# An antibody Fv against a dodecin domain, substitution by substitution

Let's begin with a tryptophan, the only one in our target sequence, which comes from a dodecin domain-containing protein of the Patescibacteria group. It sits on a strand near the C-terminus, in a lysine-rich site that also takes in neighbouring strands, the end of a helix and the loop that follows it.

Here is the target: MTIIKIRELIGVSEKSFEDALKNIVEHETGKGKNVTGAKVISQSVSVEDGKVREYKVNAKLAYLWKEE

And here is our starting Fv: VH: QVQLVQSGAEVKKPGASVKVSCKASGYTFTNYPINWMRQAPGQGLEWMGWIIIVILLPTYADKFQGRVTFTLDTSISTAYMELSRLRSDDTAVYYCARMKNLGDTLVDTLYIWGQGTLVTVSS VL: DVVMTQSPLSLPVTLGQPASISCRSSQSLLDDDGNTLLHWYLQKPGQSPQLLIYLASNRASGVPDRFSGSGSGTDFTLKISRVEAEDVGVYYCMQQYQGPTTFGQGTKLEIK

Predicted structure:
């Protein structure tokens, strides 16, 4: 049986939105979770002293799950 | 039957490159990452990296960054590992392995291993 | 990197007797979902590694029930209740908690 499972996560980076998304994908795959896609829901930043400090990506990650 | 079948043993000189193949059968090749490990004679296992096939995303262990490249030919369900600028301490058996979900968690585990490919680097 | 330390590195055992192998990680392997990302492999002579125990305590398909895994956090144990001749080989623990994936040094089990 094949199921696509979804989890919603927020990635954070001081570099970029792309790096923020990469951070959560790499974190999850590095723990052996089979991430096959992601849908970006929203993006936001924190601002400190007139400068962007953090880039944040809210995303739904898709995981391939297949029961043996 | 899910299988990973690797190319045969190779003998190389220092400074050369080697390309090991790993042919998958019995499953949808693009659904599962391929991991690469090696084992020097009489030594333990060392992870070299992996490639997430569905999105063509390789990750290399820092030790091998800049010398190793993972590639694919999805038309024949085959993964490749190429190691360049070979040294005598690259002599090892090289393994590919596929992860599989074995329970009701999201965690896949290294389960299916190729038979290994001996690469000997000698002057 | 997460360092995995096994003991003993050499384990001579009499047939039919129990065996115990320790694995220690340099940090906790417990993930946010409550899974312990520690696995045990056996490499029989001349063969590729084969999975024995996944997620610290679950036997892989076809693994005899004389094999059991336990532990959490940083300290893990693989036990064989009664060693058989087919159990000879090198046992590895492996962590999957944090890249790069790392293995213990191996424990060579032999019949004495």
């Amino acid at each position: 049986m094949t199921i696509i499972k979804i989890r919603e996560l927020i990635g954070v980076s001081e570099k970029s939105f792309e790096d923020a998304l990469k951070n959560i994908v790499e974190h999850e795959t590095g723990k052996g979770k089979n991430v096959t896609g992601a849908k970006v829901i929203s993006q936001s930043v924190s601002v400190e002293d007139g400068k962007v400090r953090e880039y944040k990506v809210n995303a739904k990650l898709a995981y391939l799950w297949k029961e043996e | 039957q899910v299988q990973l079948v690797q190319s045969g043993a190779e003998v190389k000189k220092p400074g050369a490159s080697v390309k090991v193949s790993c042919k998958a059968s019995g499953y949808t090749f693009t659904n599962y990452p391929i991991n690469w490990m090696r084992q020097a004679p009489g030594q333990g296992l060392e992870w070299m990296g992996w490639i997430i096939i569905v999105i063509l995303l390789p990750t290399y262990a820092d030790k091998f960054q800049g010398r190793v490249t993972f590639t694919l030919d999805t038309s024949i369900s085959t993964a490749y590992m190429e190691l360049s600028r070979l040294r005598s301490d690259d002599t090892a058996v090289y393994y590919c392995a596929r992860m599989k979900n074995l329970g009701d968690t999201l965690v896949d585990t290294l389960y299916i291993w190729g038979q290994g490919t001996l690469v000997t680097v000698s002057s | 990197d997460v360092v995995m330390t096994q003991s003993p590195l050499s384990l001579p055992v009499t047939l039919g007797q129990p065996a115990s192998i320790s694995c220690r990680s340099s940090q906790s392997l417990l993930d946010d979902d409550g899974n312990t990302l520690l696995h045990w492999y056996l490499q029989k002579p001349g063969q590729s590694p084969q999975l024995l125990i996944y997620l610290a305590s679950n036997r892989a398909s076809g693994v005899p029930d004389r094999f059991s895994g336990s532990g959490s956090g940083t300290d893990f144990t693989l036990k064989i209740s009664r060693v058989e001749a087919e159990d000879v080989g090198v046992y590895y623990c492996m962590q999957q908690y944090q890249g790069p994936t790392t293995f213990g040094q191996g424990t060579k089990l032999e019949i004495k």

Binder residues carry the label VH or VL, and all others belong to the target. Numbering runs sequentially along each chain, without an antibody scheme. Every structure and outcome we discuss is a computed prediction, untested at the bench.

## 1. VH I55→F and VH N101→K

The variant with VH I55→F and VH N101→K shows greatly improved predicted binding. In CDR-H2, the isoleucine has no lasting contact, whereas phenylalanine lies against target V25, V35, T36 and G37. In CDR-H3, lysine still rests on target W65 but gives up the asparagine's hydrogen bond to it. Covering a largely nonpolar patch with a ring is the likelier source of the gain, although we cannot separate the substitutions. Both enter the parent sequence, the best design so far, on which we build.

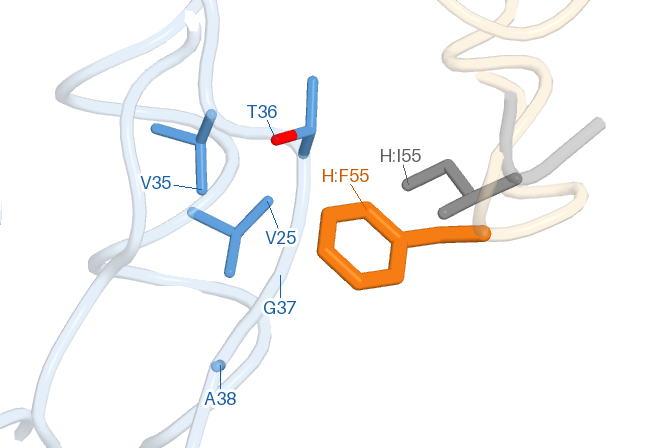
VH I55→F beside target V25, V35, T36 and G37, with the old side chain gray, the new one orange and target residues blue. Dashes in these pictures mark polar contacts in a single prediction; the description keeps to bonds found in a majority of the models.

## 2. VL D33→L

From what the model says, VL D33→L likely diminishes binding a great deal. This CDR-L1 aspartate forms salt bridges with target R7 and K33. Leucine, similar in shape but uncharged, only grazes K33, and VH L106 also loses its packing against target K5 and R7. This basic patch appears to need a negative partner, so we keep the aspartate.

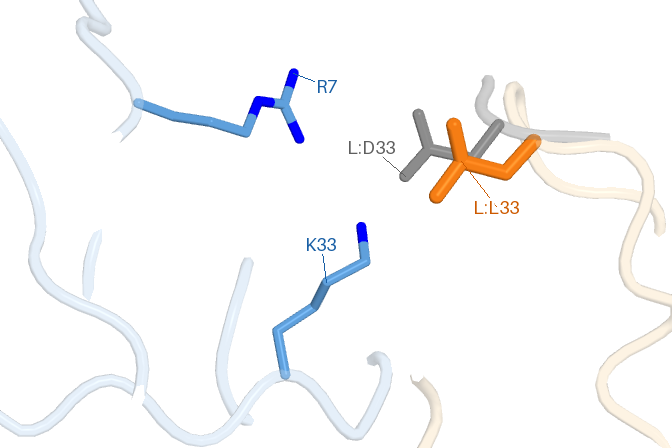
VL D33→L beside target R7 and K33.

## 3. VL Q96→Y

What VL Q96→Y produces is weaker predicted binding. The CDR-L3 glutamine lies against target K31 and G32, where the helix runs into the loop. Tyrosine holds on to G32 alone, perhaps because a rigid ring follows this turn less well than a flexible amide side chain. The parent sequence stands.

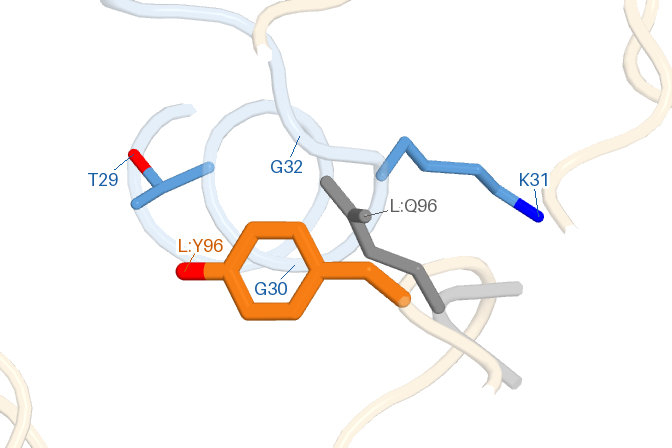
VL Q96→Y with target T29, G30, K31 and G32.

## 4. VH V54→E and VH L57→Y

As for VH V54→E with VH L57→Y, the binder ends up binding far worse in the model. In the parent's CDR-H2, valine touches target T36, and leucine leans on K22 and E26 of the helix. The variant cannot be placed reliably, so we have no new contacts to read. Either the charge or the added bulk could be responsible, and we keep neither.

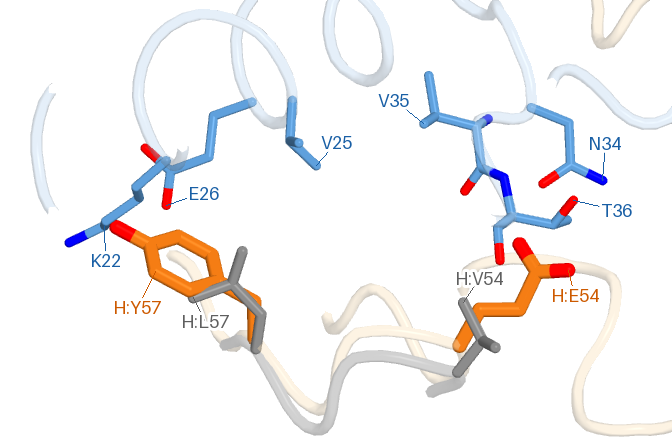
VH V54→E and VH L57→Y, laid onto the parent's pose, near target K22, E26 and T36.

## 5. VL Q96→S

VL Q96→S leaves the Fv a much weaker binder by prediction. No dependable arrangement of the complex emerges. Serine is polar like glutamine, but it may be too short to reach target K31 and G32. Since a larger and a smaller residue both fall behind, glutamine's length and shape seem to suit this spot, and it stays.

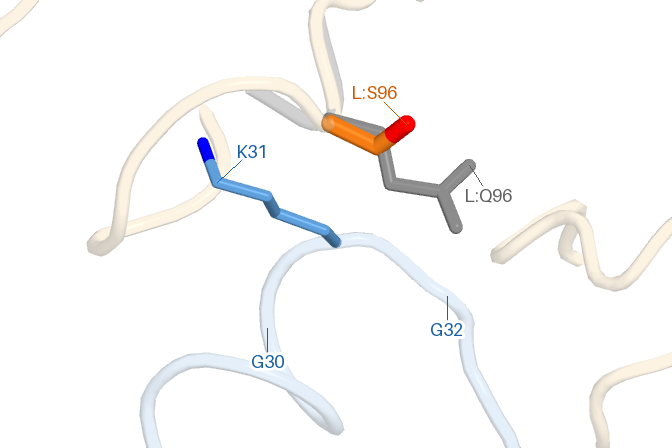
VL Q96→S, laid onto the parent's pose, near target G30, K31 and G32.

## 6. VH N31→G and VH P33→Y

With VH N31→G and VH P33→Y, the modelled complex seems far more loosely bound. In CDR-H1, glycine preserves the backbone hydrogen bond to target N34 but loses the asparagine's contacts with L64 and E67. Tyrosine, replacing a proline that hardly reaches the target, hydrogen-bonds to the backbone of T29 and K33 and lies along G32 to N34.

Meanwhile, VH V54 comes away from target T36, and VH F55 from V25 and G37. New contacts in one loop may thus come at another's expense. Both substitutions are dropped.

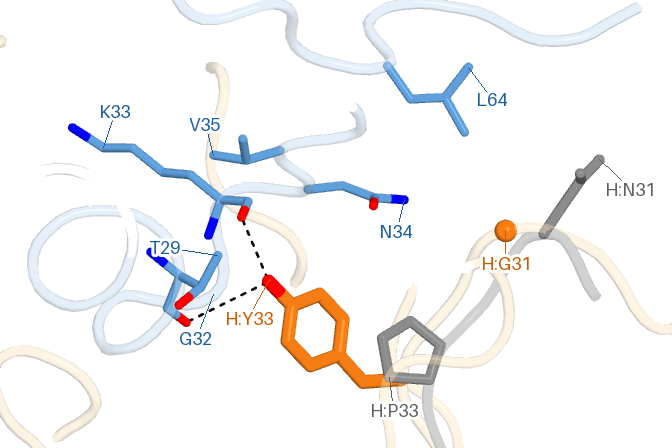
VH P33→Y and VH N31→G, with the parent laid onto the new pose, near target T29, K33, N34 and L64.

## 7. VH V54→L

The VH V54→L variant shows reduced binding in the prediction. Both side chains rest on target T36, so the contacts don't explain the difference. Possibly the compact, beta-branched valine fits CDR-H2 better. We keep it.

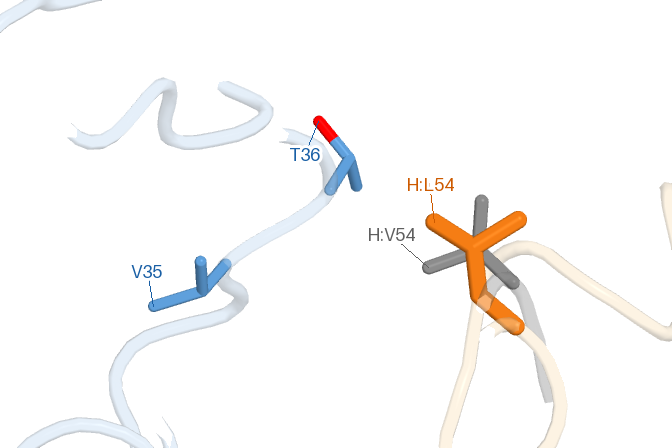
VH V54→L beside target V35 and T36.

## 8. VH D104→W

According to the model, VH D104→W likely weakens binding sharply. The CDR-H3 aspartate only brushes target W65, yet with tryptophan the Fv finds no trustworthy placement. The large ring may crowd the loop, or the negative charge may matter near target K5 and R7. The aspartate remains.

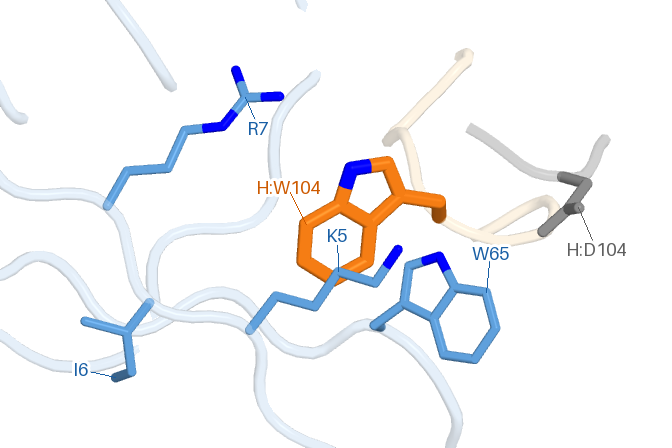
VH D104→W, laid onto the parent's pose, near target K5, R7 and W65.

## 9. VH D108→K

What we get from VH D108→K is far weaker computed binding. This CDR-H3 aspartate makes a main-chain hydrogen bond with the backbone of target G32. Lysine could in principle do the same, but the variant's position on the target is uncertain. Reversing a charge beside a lysine-rich surface is a plausible cause. The parent sequence is unchanged.

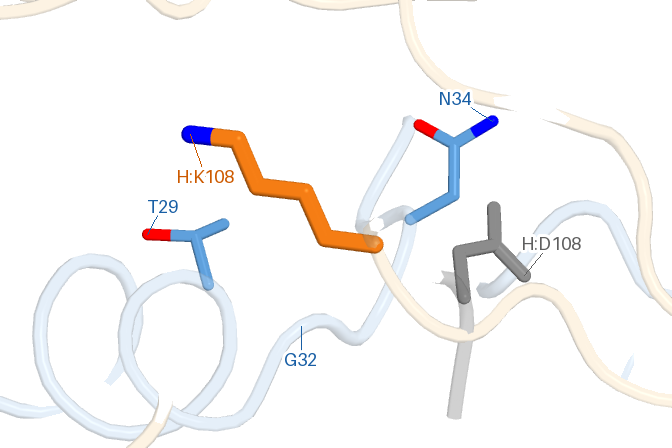
VH D108→K with target T29, G32 and N34.

## 10. VH D108→Y and VL Y97→K

As for VH D108→Y with VL Y97→K, the Fv is expected to bind worse. The new VH tyrosine keeps the backbone bond with target G32, touches N34 and hydrogen-bonds to the backbone of L64. However, the CDR-L3 lysine loses the backbone hydrogen bond to target K31, and VH L106 slips off R7 and Y63. We cannot apportion the loss between the substitutions, and neither goes forward.

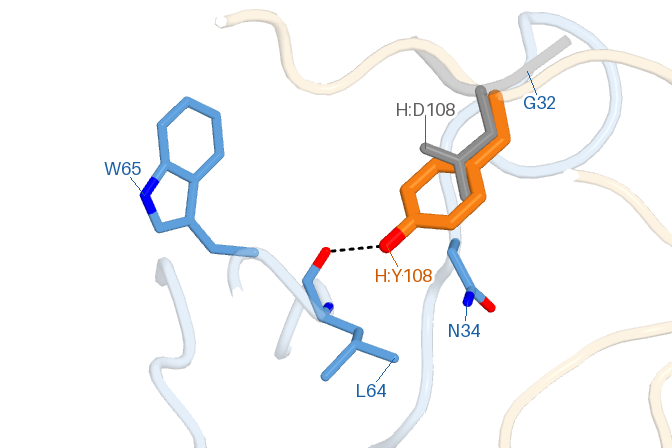
VH D108→Y with target G32, N34, L64 and W65.

## 11. VH N31→E

VH N31→E leaves this parent a much weaker binder in the model. The asparagine makes a backbone hydrogen bond to target N34, rests on L64 and hydrogen-bonds to E67. With glutamate, the complex is too uncertain to interpret, so the contacts offer no explanation. We continue from the same parent sequence.

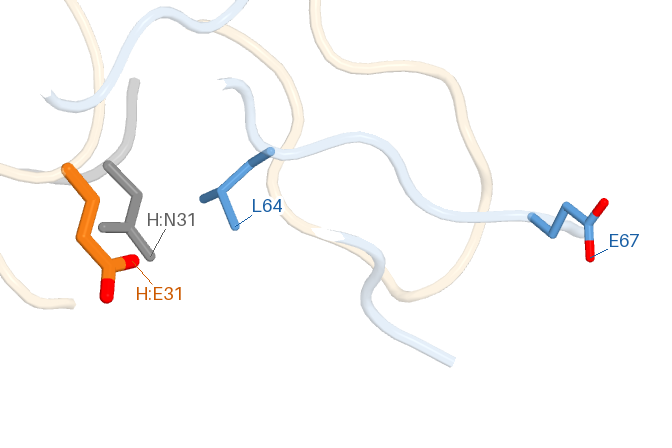
VH N31→E beside target L64 and E67.

## 12. VL Y97→Q

With VL Y97→Q, the predicted complex seems more loosely bound. The backbone hydrogen bond to target K31 fades to a glancing contact, just as it does with lysine here. That suggests the tyrosine helps hold CDR-L3 in a shape that allows the bond. Tyrosine stays.

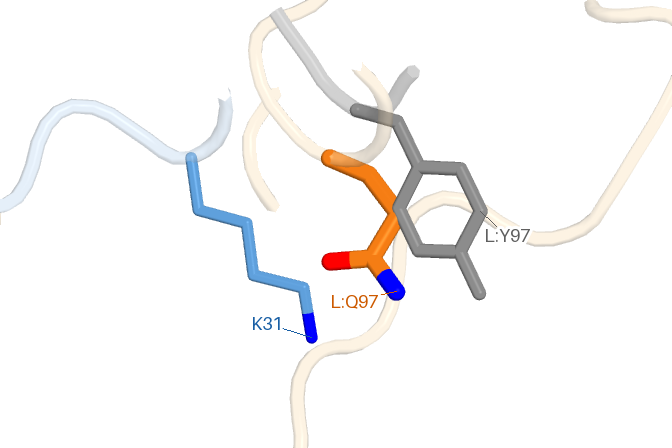
VL Y97→Q beside target K31.

## 13. VL T101→Y

The VL T101→Y variant shows improved predicted binding. Threonine at this CDR-L3 position makes no persistent contact. Tyrosine reaches target G30 and hydrogen-bonds to the backbone of T29 and G30. The last turn of a helix typically exposes carbonyl oxygens, which should suit a hydroxyl on a long, rigid side chain.

Nearby, VL Q96 trades its packing against target K31 for a hydrogen bond to that residue's backbone, and VH M99 leaves target G32. The tyrosine joins the parent sequence.

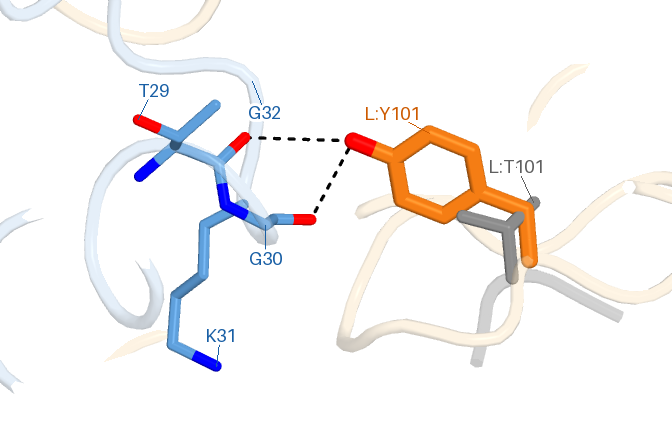
VL T101→Y with target T29, G30, K31 and G32.

## 14. VH Y32→N and VH L106→V

The model says that VH Y32→N with VH L106→V likely diminishes binding severely. The CDR-H1 tyrosine lies against target L64 and E67 and hydrogen-bonds to the latter, while asparagine merely skims N34. The CDR-H3 leucine spans target K5, R7, K33, Y63 and W65, while valine retains only W65. Both smaller residues give up contact, so either could account for the loss. We keep neither.

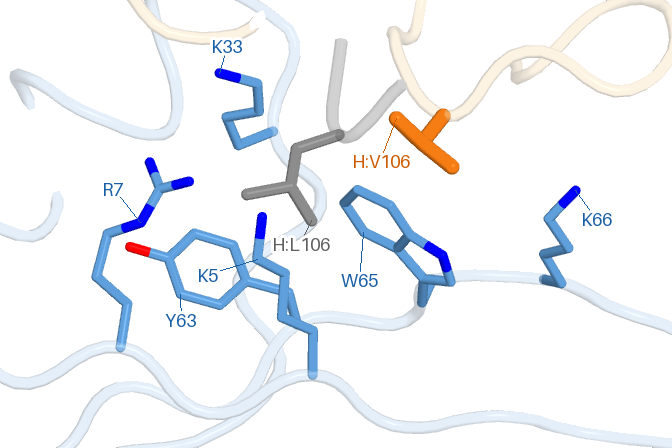
VH L106→V among target K5, R7, K33, Y63 and W65.

## 15. VL D31→W and VL Q96→Y

What VL D31→W and VL Q96→Y produce together is far weaker modelled binding. In the parent, the CDR-L1 aspartate scarcely meets target K31, and the glutamine hydrogen-bonds to that lysine's backbone. The variant has no reliable placement. VL Q96→Y is unfavorable alone in the earlier parent, but the tryptophan's share is unknown. Both are set aside.

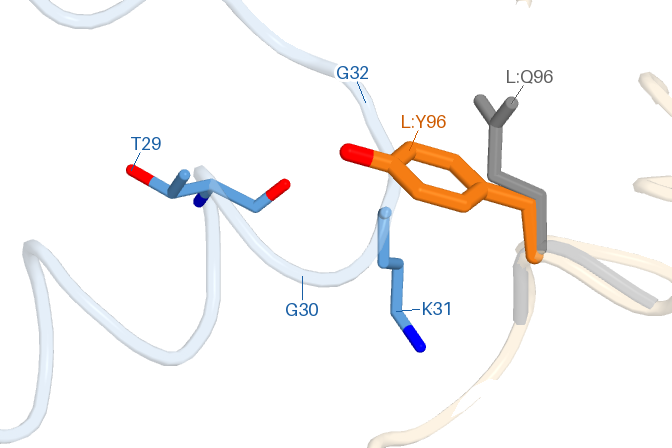
VL Q96→Y, laid onto the parent's pose, near target T29, G30, K31 and G32.

## 16. VH T105→Y

VH T105→Y is predicted to leave the Fv a far weaker binder. Threonine makes only light contact with target W65, and tyrosine makes none that lasts. So small a change in contacts doesn't explain so large an effect, though the ring might disturb the shape of CDR-H3. Threonine is retained.

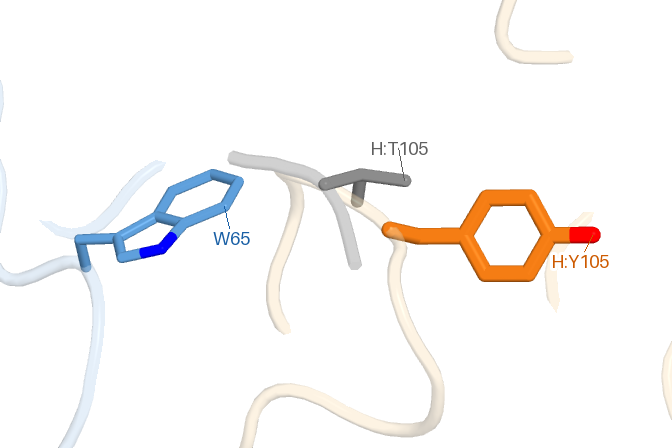
VH T105→Y beside target W65.

## 17. VH N31→E

As for VH N31→E in the current parent sequence, the Fv ends up binding better in the model. Glutamate keeps the backbone hydrogen bond to target N34 and the packing against L64, and exchanges the hydrogen bond to E67 for a salt bridge with K66. VH R98 also gains a salt bridge with target E68, while VH Y32 loses its hydrogen bond to E67. We carry the glutamate forward.

Recall that this same substitution fares far worse in variant 11, whose parent differs only in lacking VL T101→Y. Perhaps that tyrosine steadies the complex enough for the new charge pairs to form.

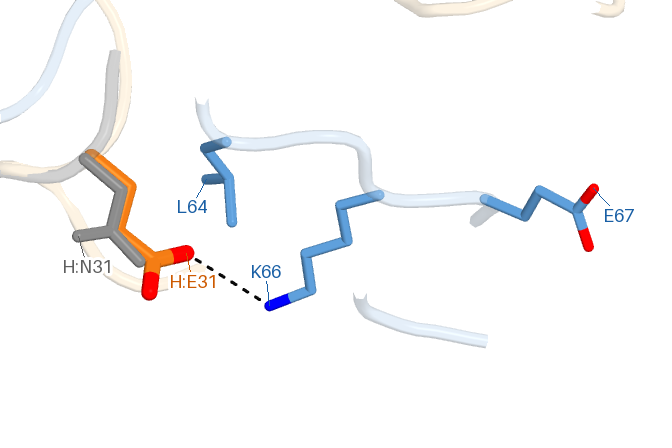
VH N31→E with target L64, K66 and E67.

## 18. VH L106→E

With VH L106→E, the computed complex seems about as tightly bound. Leucine's packing against target K5, R7, K33 and Y63 gives way to a salt bridge with K5, and VH W50 picks up target E26. Lysine and arginine have nonpolar stems and charged tips, which may be why either kind of partner serves. With no clear gain, the parent keeps leucine.

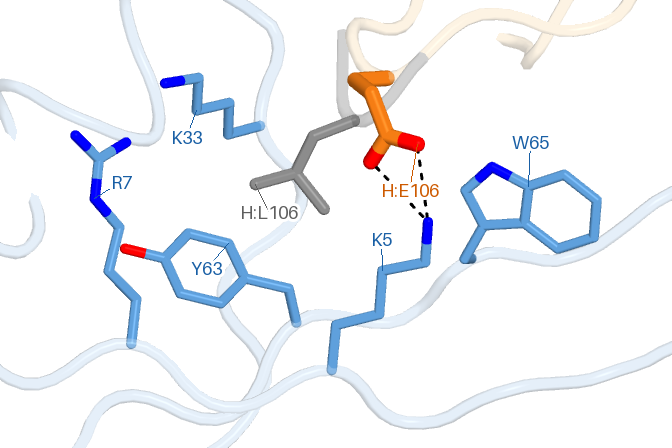
VH L106→E among target K5, R7, K33, Y63 and W65.

## What this target wants from a binder

Our best design is variant 17, predicted to bind far better than the start. It carries VH N31→E, VH I55→F, VH N101→K and VL T101→Y.

Here is its sequence: VH: QVQLVQSGAEVKKPGASVKVSCKASGYTFTEYPINWMRQAPGQGLEWMGWIIIVFLLPTYADKFQGRVTFTLDTSISTAYMELSRLRSDDTAVYYCARMKKLGDTLVDTLYIWGQGTLVTVSS VL: DVVMTQSPLSLPVTLGQPASISCRSSQSLLDDDGNTLLHWYLQKPGQSPQLLIYLASNRASGVPDRFSGSGSGTDFTLKISRVEAEDVGVYYCMQQYQGPYTFGQGTKLEIK

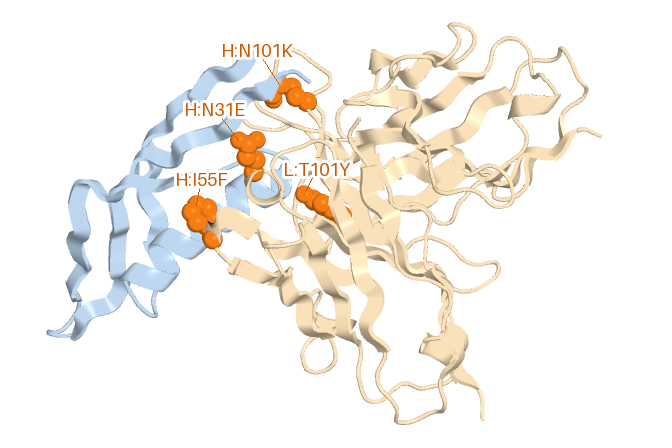
The whole final complex, with the target pale blue, the binder pale orange and the side chains that differ from the start as orange spheres.

At the end of the target's helix, the predictions favor hydrogen bonds to the exposed backbone from T29 to G32, supplied by VL Y101, VL Q96 and VH D108, with VL Y97 alongside. Over target V25 and V35 to G37, they favor nonpolar cover: a compact VH V54 and probably an aromatic VH F55, whose benefit we see only together with VH K101 on target W65.

They also favor acids facing the target's basic residues, with VL D33 at R7 and K33 and, provided VL Y101 is present, VH E31 at K66. VH position 106 accepts either leucine's packing or glutamate's charge.

Finally, the predictions argue against removing the charge of VL D33, reversing that of VH D108, swapping VL Q96 for serine or tyrosine, or shrinking VH Y32 and VH L106 together. They also disfavor large rings at VH D104 and VH T105, however inviting the target's nearby tryptophan may look.